# Reading a nanobody interface on PetF, side chain by side chain

The surface of PetF that this nanobody covers is made of several loops and the helices beside them, with small polar residues, nonpolar side chains and acidic groups lying close together. PetF, here from the Terrabacteria group, is a ferredoxin, a small electron carrier. The structures that follow are models, so every effect on binding is a prediction and not a measurement.

Target: MSQTYTVEFHNQGNIQTVEVPEDKQILQAALDAGIKLPNSCNAGVCTTCAAKIIEGEVDQREGMGLSPELQAEGYVLLCIAYPRSNLKLIPGKEDEVYDRQYPQTS

Starting nanobody: QVQLQESGGGLVQAGGSLRLSCAASGTISHIDLMGWYRQAPGKEREFVATIFNTGTTNYADSVKGRFTISRDNAKNTVYLQMNSLKPEDTAVYYCAVDVREYRDTAYWGQGTQVTVSS

Residues are numbered sequentially along each chain, without an antibody numbering scheme. Each step makes substitutions in the nanobody and compares the result with the parent sequence, meaning the best design up to that point.

## Step 1: D104→R

The binder's D104, in CDR3, hydrogen-bonds to target T48 and, through its backbone, to target S40. It also lies near target E94, another negative charge.

The predicted annotation for D104→R is affinity-enhancing. Arginine keeps the backbone bond, gives up the one to T48 and forms a salt bridge with E94. Turning a repulsion into an attraction probably explains the gain. R104 joins the parent sequence.

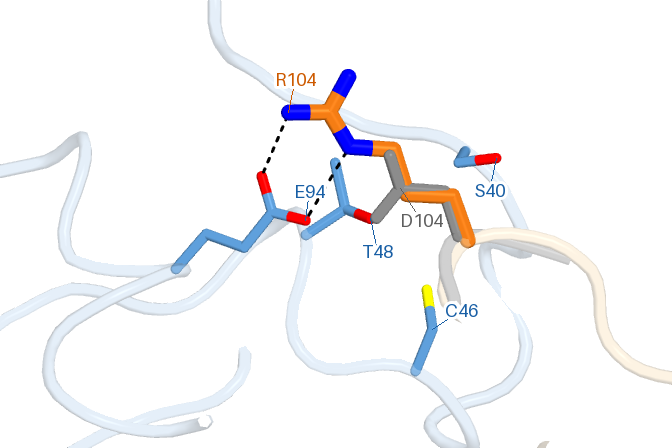
D104→R with target S40, C46, T48 and E94; in the close-ups, the old side chain is gray, the new one orange and the target's residues blue. Only one of the repeated predictions is pictured each time, with dashes for its possible hydrogen bonds; the description keeps to bonds found in a majority of the models.

## Step 2: L33→M and R103→Y

In CDR1, L33 rests against target V45, M64 and Y102. In CDR3, R103 forms salt bridges with target E94 and D95 and lies against target Y98.

Predicted binding strength for this variant is far lower than for the parent sequence. It finds no reliable docking position, so there are no new contacts to read. Losing the arginine's charge is a plausible cause, but methionine may contribute too. Neither substitution is kept.

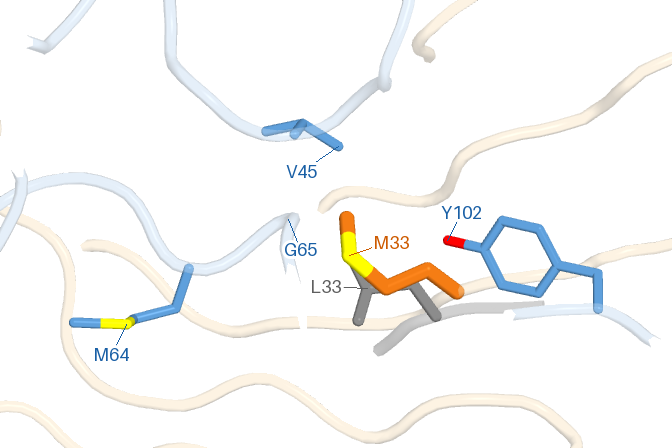
The L33→M site, with target V45, M64, G65 and Y102.

## Step 3: N58→M and A96→I

N58, in CDR2, touches target P68. A96, in CDR3, only grazes target V45 and M64.

Against the parent sequence, the pair is predicted to make a much better binder. M58 stretches along target M64, L66, S67 and P68, while I96 fits against V45 and M64. Nearby, the binder's L33 and W108 lose V45 and its D98 picks it up. Both new side chains probably bury more nonpolar surface, though their shares of the gain cannot be separated. Both carry forward.

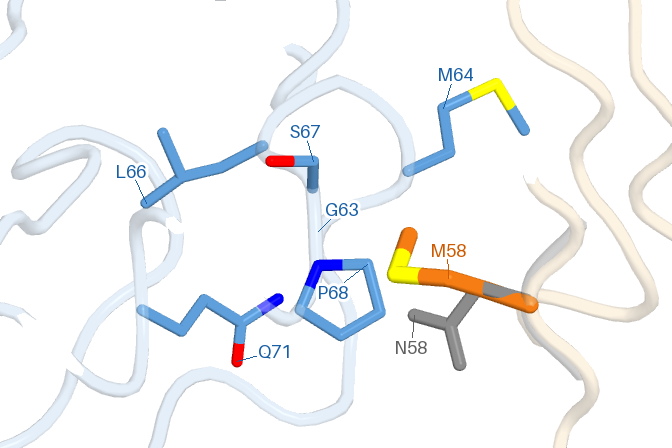
N58→M, with target G63, M64, L66, S67, P68 and Q71.

## Step 4: A106→G

The methyl group of A106, in CDR3, sits against target V45.

With A106→G in place, predicted binding falls sharply. Glycine hardly reaches V45, and the binder's R104 loses its packing against target S40. The missing methyl probably leaves a gap, and a more flexible backbone may add to the cost. Alanine stays.

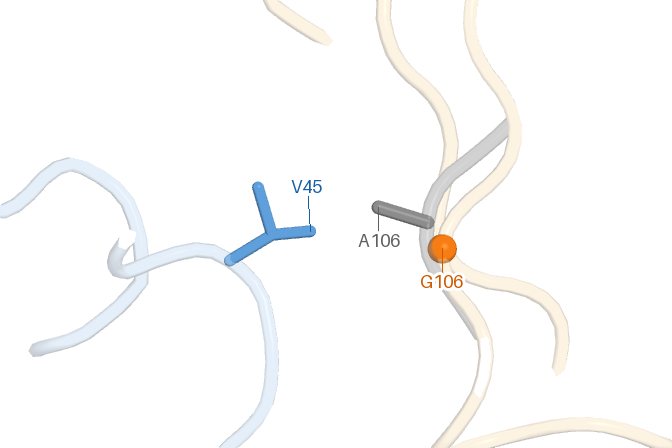
A106→G beside target V45.

## Step 5: R100→K and R104→Y

Both positions are in CDR3. The binder's R100 hydrogen-bonds to target Q104, while its R104 contacts target S40 and pairs with target E94.

Swapped into the parent sequence, these substitutions severely impair modeled binding. K100 loses the hydrogen bond and only brushes target Y98. Y104 keeps the backbone bond to S40 and both touches and hydrogen-bonds to E94, but a neutral ring cannot form a salt bridge. Either loss could matter, and both arginines are retained.

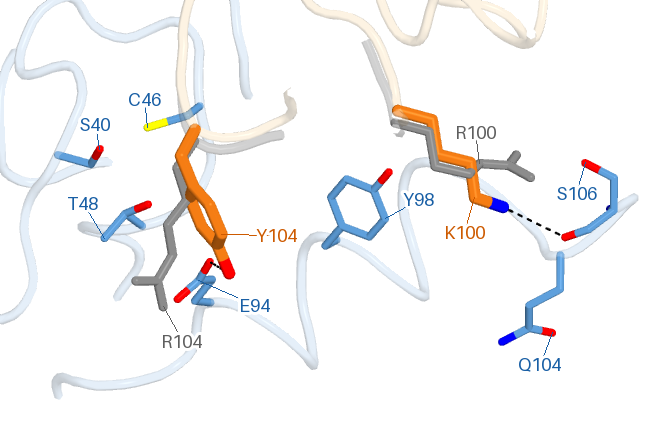
R104→Y and R100→K, with target S40, C46, T48, E94, Y98, Q104 and S106.

## Step 6: T54→P and T57→N

In CDR2, T54 leans on target P103, and T57 makes only glancing contact with target P68.

Relative to the parent sequence, this variant is expected to bind worse. P54 still meets P103, and N57 has no persistent partner on the target. Such small contact changes do not explain the drop well. The parent sequence is unchanged.

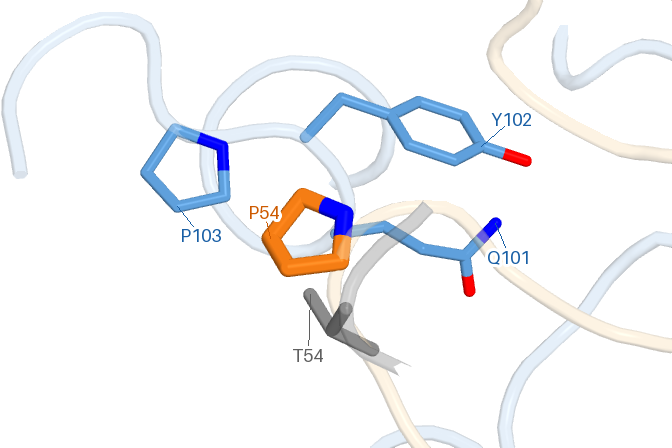
T54→P, with target Q101, Y102 and P103.

## Step 7: F52→Y

The ring of F52, in CDR2, lies between two stretches of the target, touching G65, L66 and S67 in one and Q101 and Y102 in the other.

F52→Y is predicted to be strongly affinity-reducing. Tyrosine gains a hydrogen bond to the backbone of target M64 but loses contact with G65 and L66. The binder's T50 loses its own bond to that backbone, and its F47 loses a backbone bond to target E62. The added hydroxyl seems to disturb a close fit, costing more than it earns. Phenylalanine remains.

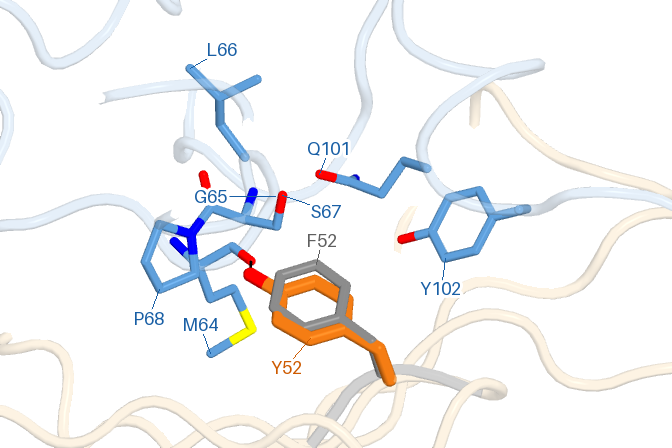
F52→Y, with target M64, G65, L66, S67, P68, Q101 and Y102.

## Step 8: I96→A and R104→D

These substitutions restore two starting residues. In the parent sequence, I96 contacts target V45 and M64, and R104 engages target S40 and E94.

Computed binding strength comes out far below that of the parent sequence. A96 scarcely reaches its neighbors, and D104 regains target T48 but again puts a negative charge by E94. The repulsion agrees with step 1, and thinner packing may add to it, although the effect of position 96 is not isolated. I96 and R104 stay.

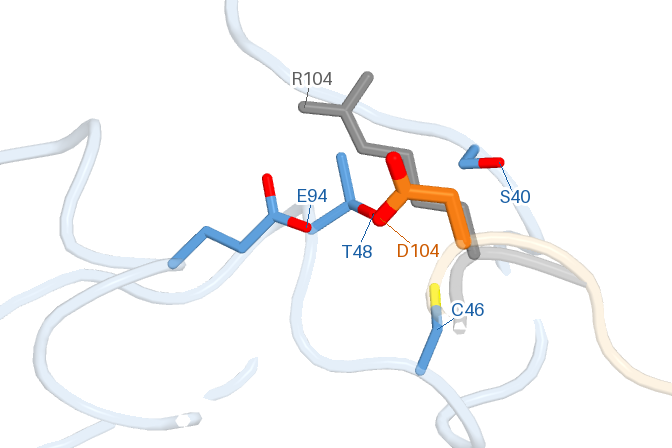
R104→D, with target S40, C46, T48 and E94.

## Step 9: T57→N

This substitution from step 6 now comes alone. The binder's T57 just skims target P68.

Against the parent sequence, T57→N is predicted to give a poorer binder. Asparagine again makes no lasting target contact, and the interface offers little explanation; threonine may help hold CDR2 in shape. This substitution could account for the drop in step 6, leaving the effect of T54→P unresolved. T57 is kept.

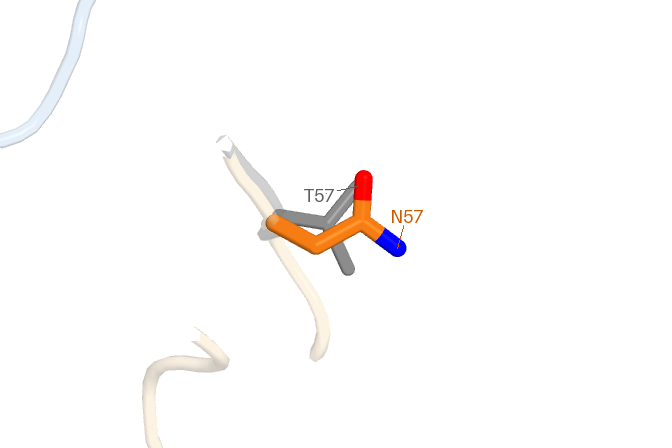
T57→N, with no target residue close enough to be drawn.

## Step 10: F52→K and T56→L

F52 spans target G65, L66, S67, Q101 and Y102. Its CDR2 neighbor T56 rests on target P68.

With both substitutions in place, predicted binding drops steeply, and the model cannot place the nanobody with confidence. A flexible, charged lysine is probably a poor replacement for a closely fitted ring, though a contribution from leucine cannot be excluded. Neither carries forward.

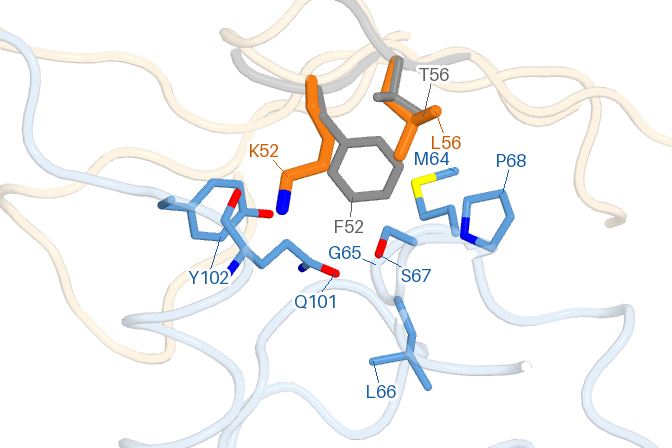
F52→K and T56→L, with the variant laid onto the parent's pose beside target M64, G65, L66, S67, P68, Q101 and Y102.

## Step 11: T57→S and R103→N

The binder's T57 is at the edge of contact with target P68. Its R103 bridges target E94 and D95 and touches target Y98.

Introduced into the parent sequence, the pair greatly weakens predicted binding. Neither new residue holds a steady target contact. The binder's R104 takes over D95 and Y98 but loses its backbone bond to target S40. One arginine apparently cannot do the work of two, though serine may share the blame. Both substitutions are dropped.

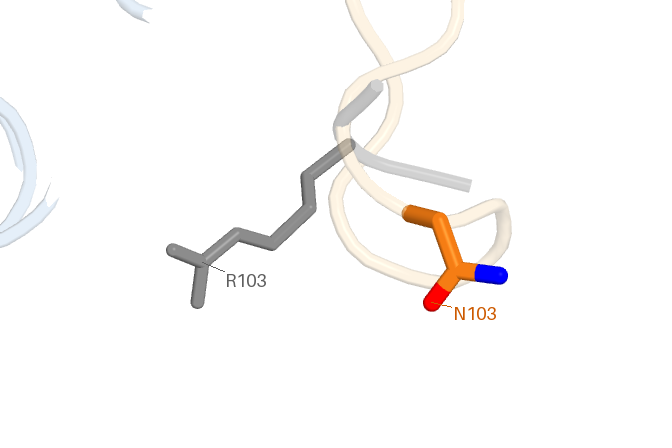
R103→N, with the parent binder laid onto the new pose and no target residue close enough to be drawn.

## Step 12: R100→P

The binder's R100 reaches from CDR3 to hydrogen-bond with target Q104.

Relative to the parent sequence, R100→P probably binds worse in the model's estimate. Proline makes only faint contact with target Y98, and the binder's L33 gains a contact with target Y102. As with lysine in step 5, the bond to Q104 disappears, which suggests that arginine's reach and hydrogen-bond donors are useful here. R100 stays.

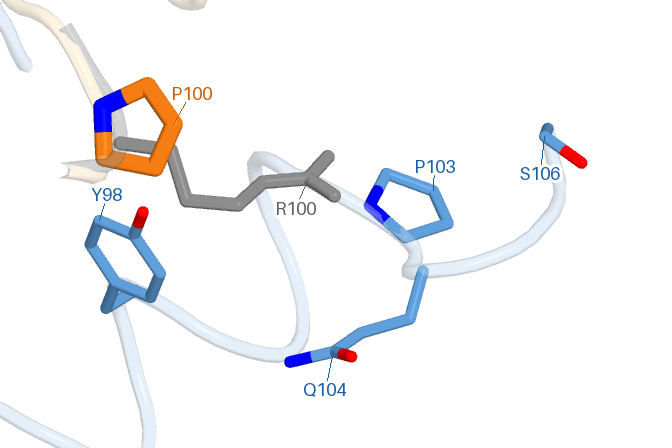
R100→P, with target Y98, P103, Q104 and S106.

## Step 13: T56→V

The binder's T56 sits against target P68. Valine has nearly the same shape, with a methyl in place of the hydroxyl.

The prediction for T56→V is roughly affinity-neutral. Valine touches P68 more lightly, suggesting that neither the hydroxyl nor this contact contributes much. With no gain, the parent sequence keeps threonine.

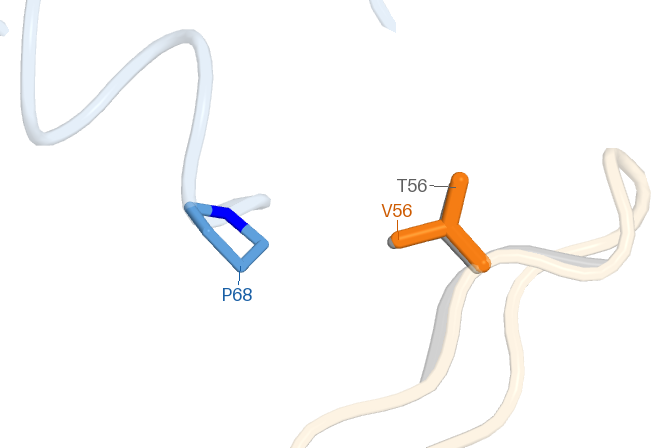
T56→V beside target P68.

## Step 14: D98→L

The binder's D98, in CDR3, lies against target V45.

Predicted binding strength for D98→L is higher than for the parent sequence. Leucine keeps V45 and adds target C46 and Y102, while the binder's L33 also gains Y102. These largely nonpolar neighbors offer little to a carboxylate, so a hydrophobic side chain of similar size probably suits the site better. L98 enters the parent sequence.

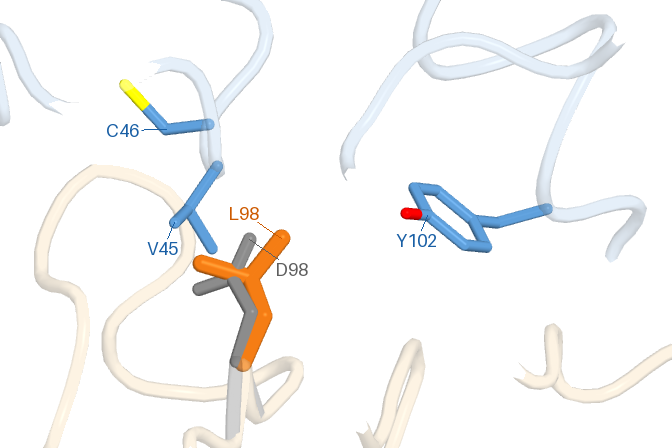
D98→L, with target V45, C46 and Y102.

## Step 15: R103→V

The binder's R103, salt-bridged to target E94 and D95 and resting on target Y98, is now replaced on its own.

Against the parent sequence, R103→V is predicted to leave a weaker binder. Valine preserves contact with Y98 but loses the salt bridges. Together with steps 2 and 11, this suggests that the position needs positive charge as well as packing. Arginine is retained.

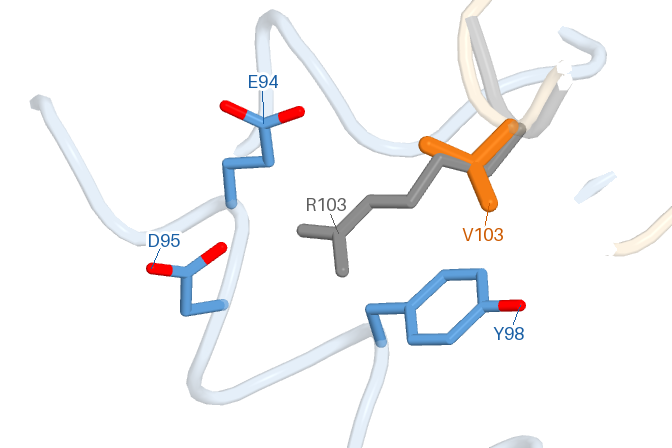
R103→V, with target E94, D95 and Y98.

## Step 16: F52→A

Alanine removes the binder's F52 ring, which contacts target G65, L66, S67, Q101 and Y102.

With F52→A in place, computed binding falls a long way. Of those neighbors, alanine reaches only Y102, and the nanobody shifts on the target. The binder's L33 and T50 lose their packing against target M64, and new contacts elsewhere apparently fail to compensate. The ring seems to set the position of the wider interface, and it stays.

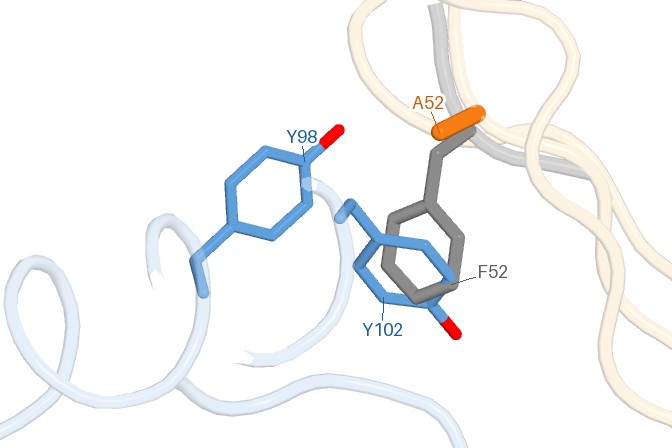
F52→A, with the parent binder laid onto the new pose beside target Y98 and Y102.

## Step 17: L98→F

The binder's L98 nestles against target V45, C46 and Y102.

Swapped into the parent sequence, L98→F impairs predicted binding. Phenylalanine keeps those neighbors and adds target Y98, so the contacts alone do not explain the loss. The site may favor a nonpolar side chain but have too little room for a rigid ring. Leucine is kept.

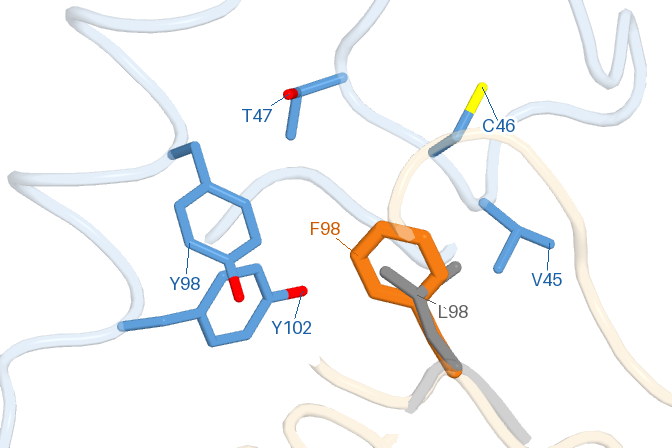
L98→F, with target V45, C46, T47, Y98 and Y102.

## The final design

The best design is the one from step 14, carrying N58→M, A96→I, D98→L and D104→R. It is predicted to bind far better than the starting nanobody, with a confidently modeled interface.

Final nanobody: QVQLQESGGGLVQAGGSLRLSCAASGTISHIDLMGWYRQAPGKEREFVATIFNTGTTMYADSVKGRFTISRDNAKNTVYLQMNSLKPEDTAVYYCIVLVREYRRTAYWGQGTQVTVSS

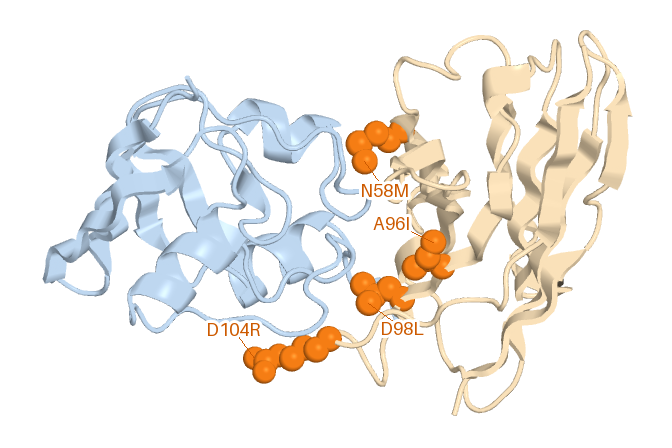
The final complex, with the target pale blue, the binder pale orange and the side chains that differ from the start as orange spheres.

## What PetF wants from a binder

The predictions favor well-fitted nonpolar side chains around target V45, M64 and Y102. On the binder, that means leucine at 98, alanine over glycine at 106, and M58 and I96, which gave their gain as a pair. Phenylalanine at 52 appears central, joining the target's G65–S67 stretch to Q101 and Y102. The binder's L33, Y37, F47 and T50 surround target M64, though none was varied alone.

At the polar edge, the predictions favor arginines at binder positions 103 and 104, facing target E94 and D95, and another at 100 to reach target Q104. They also prefer threonine to asparagine at binder position 57, while 56 tolerates valine.

They argue against a negative charge beside target E94, neutral replacements for those arginines, and either adding a hydroxyl to the binder's F52 or removing its ring. Extra bulk also has a limit: at binder position 98, phenylalanine touches more of the target than leucine yet is predicted to bind less well.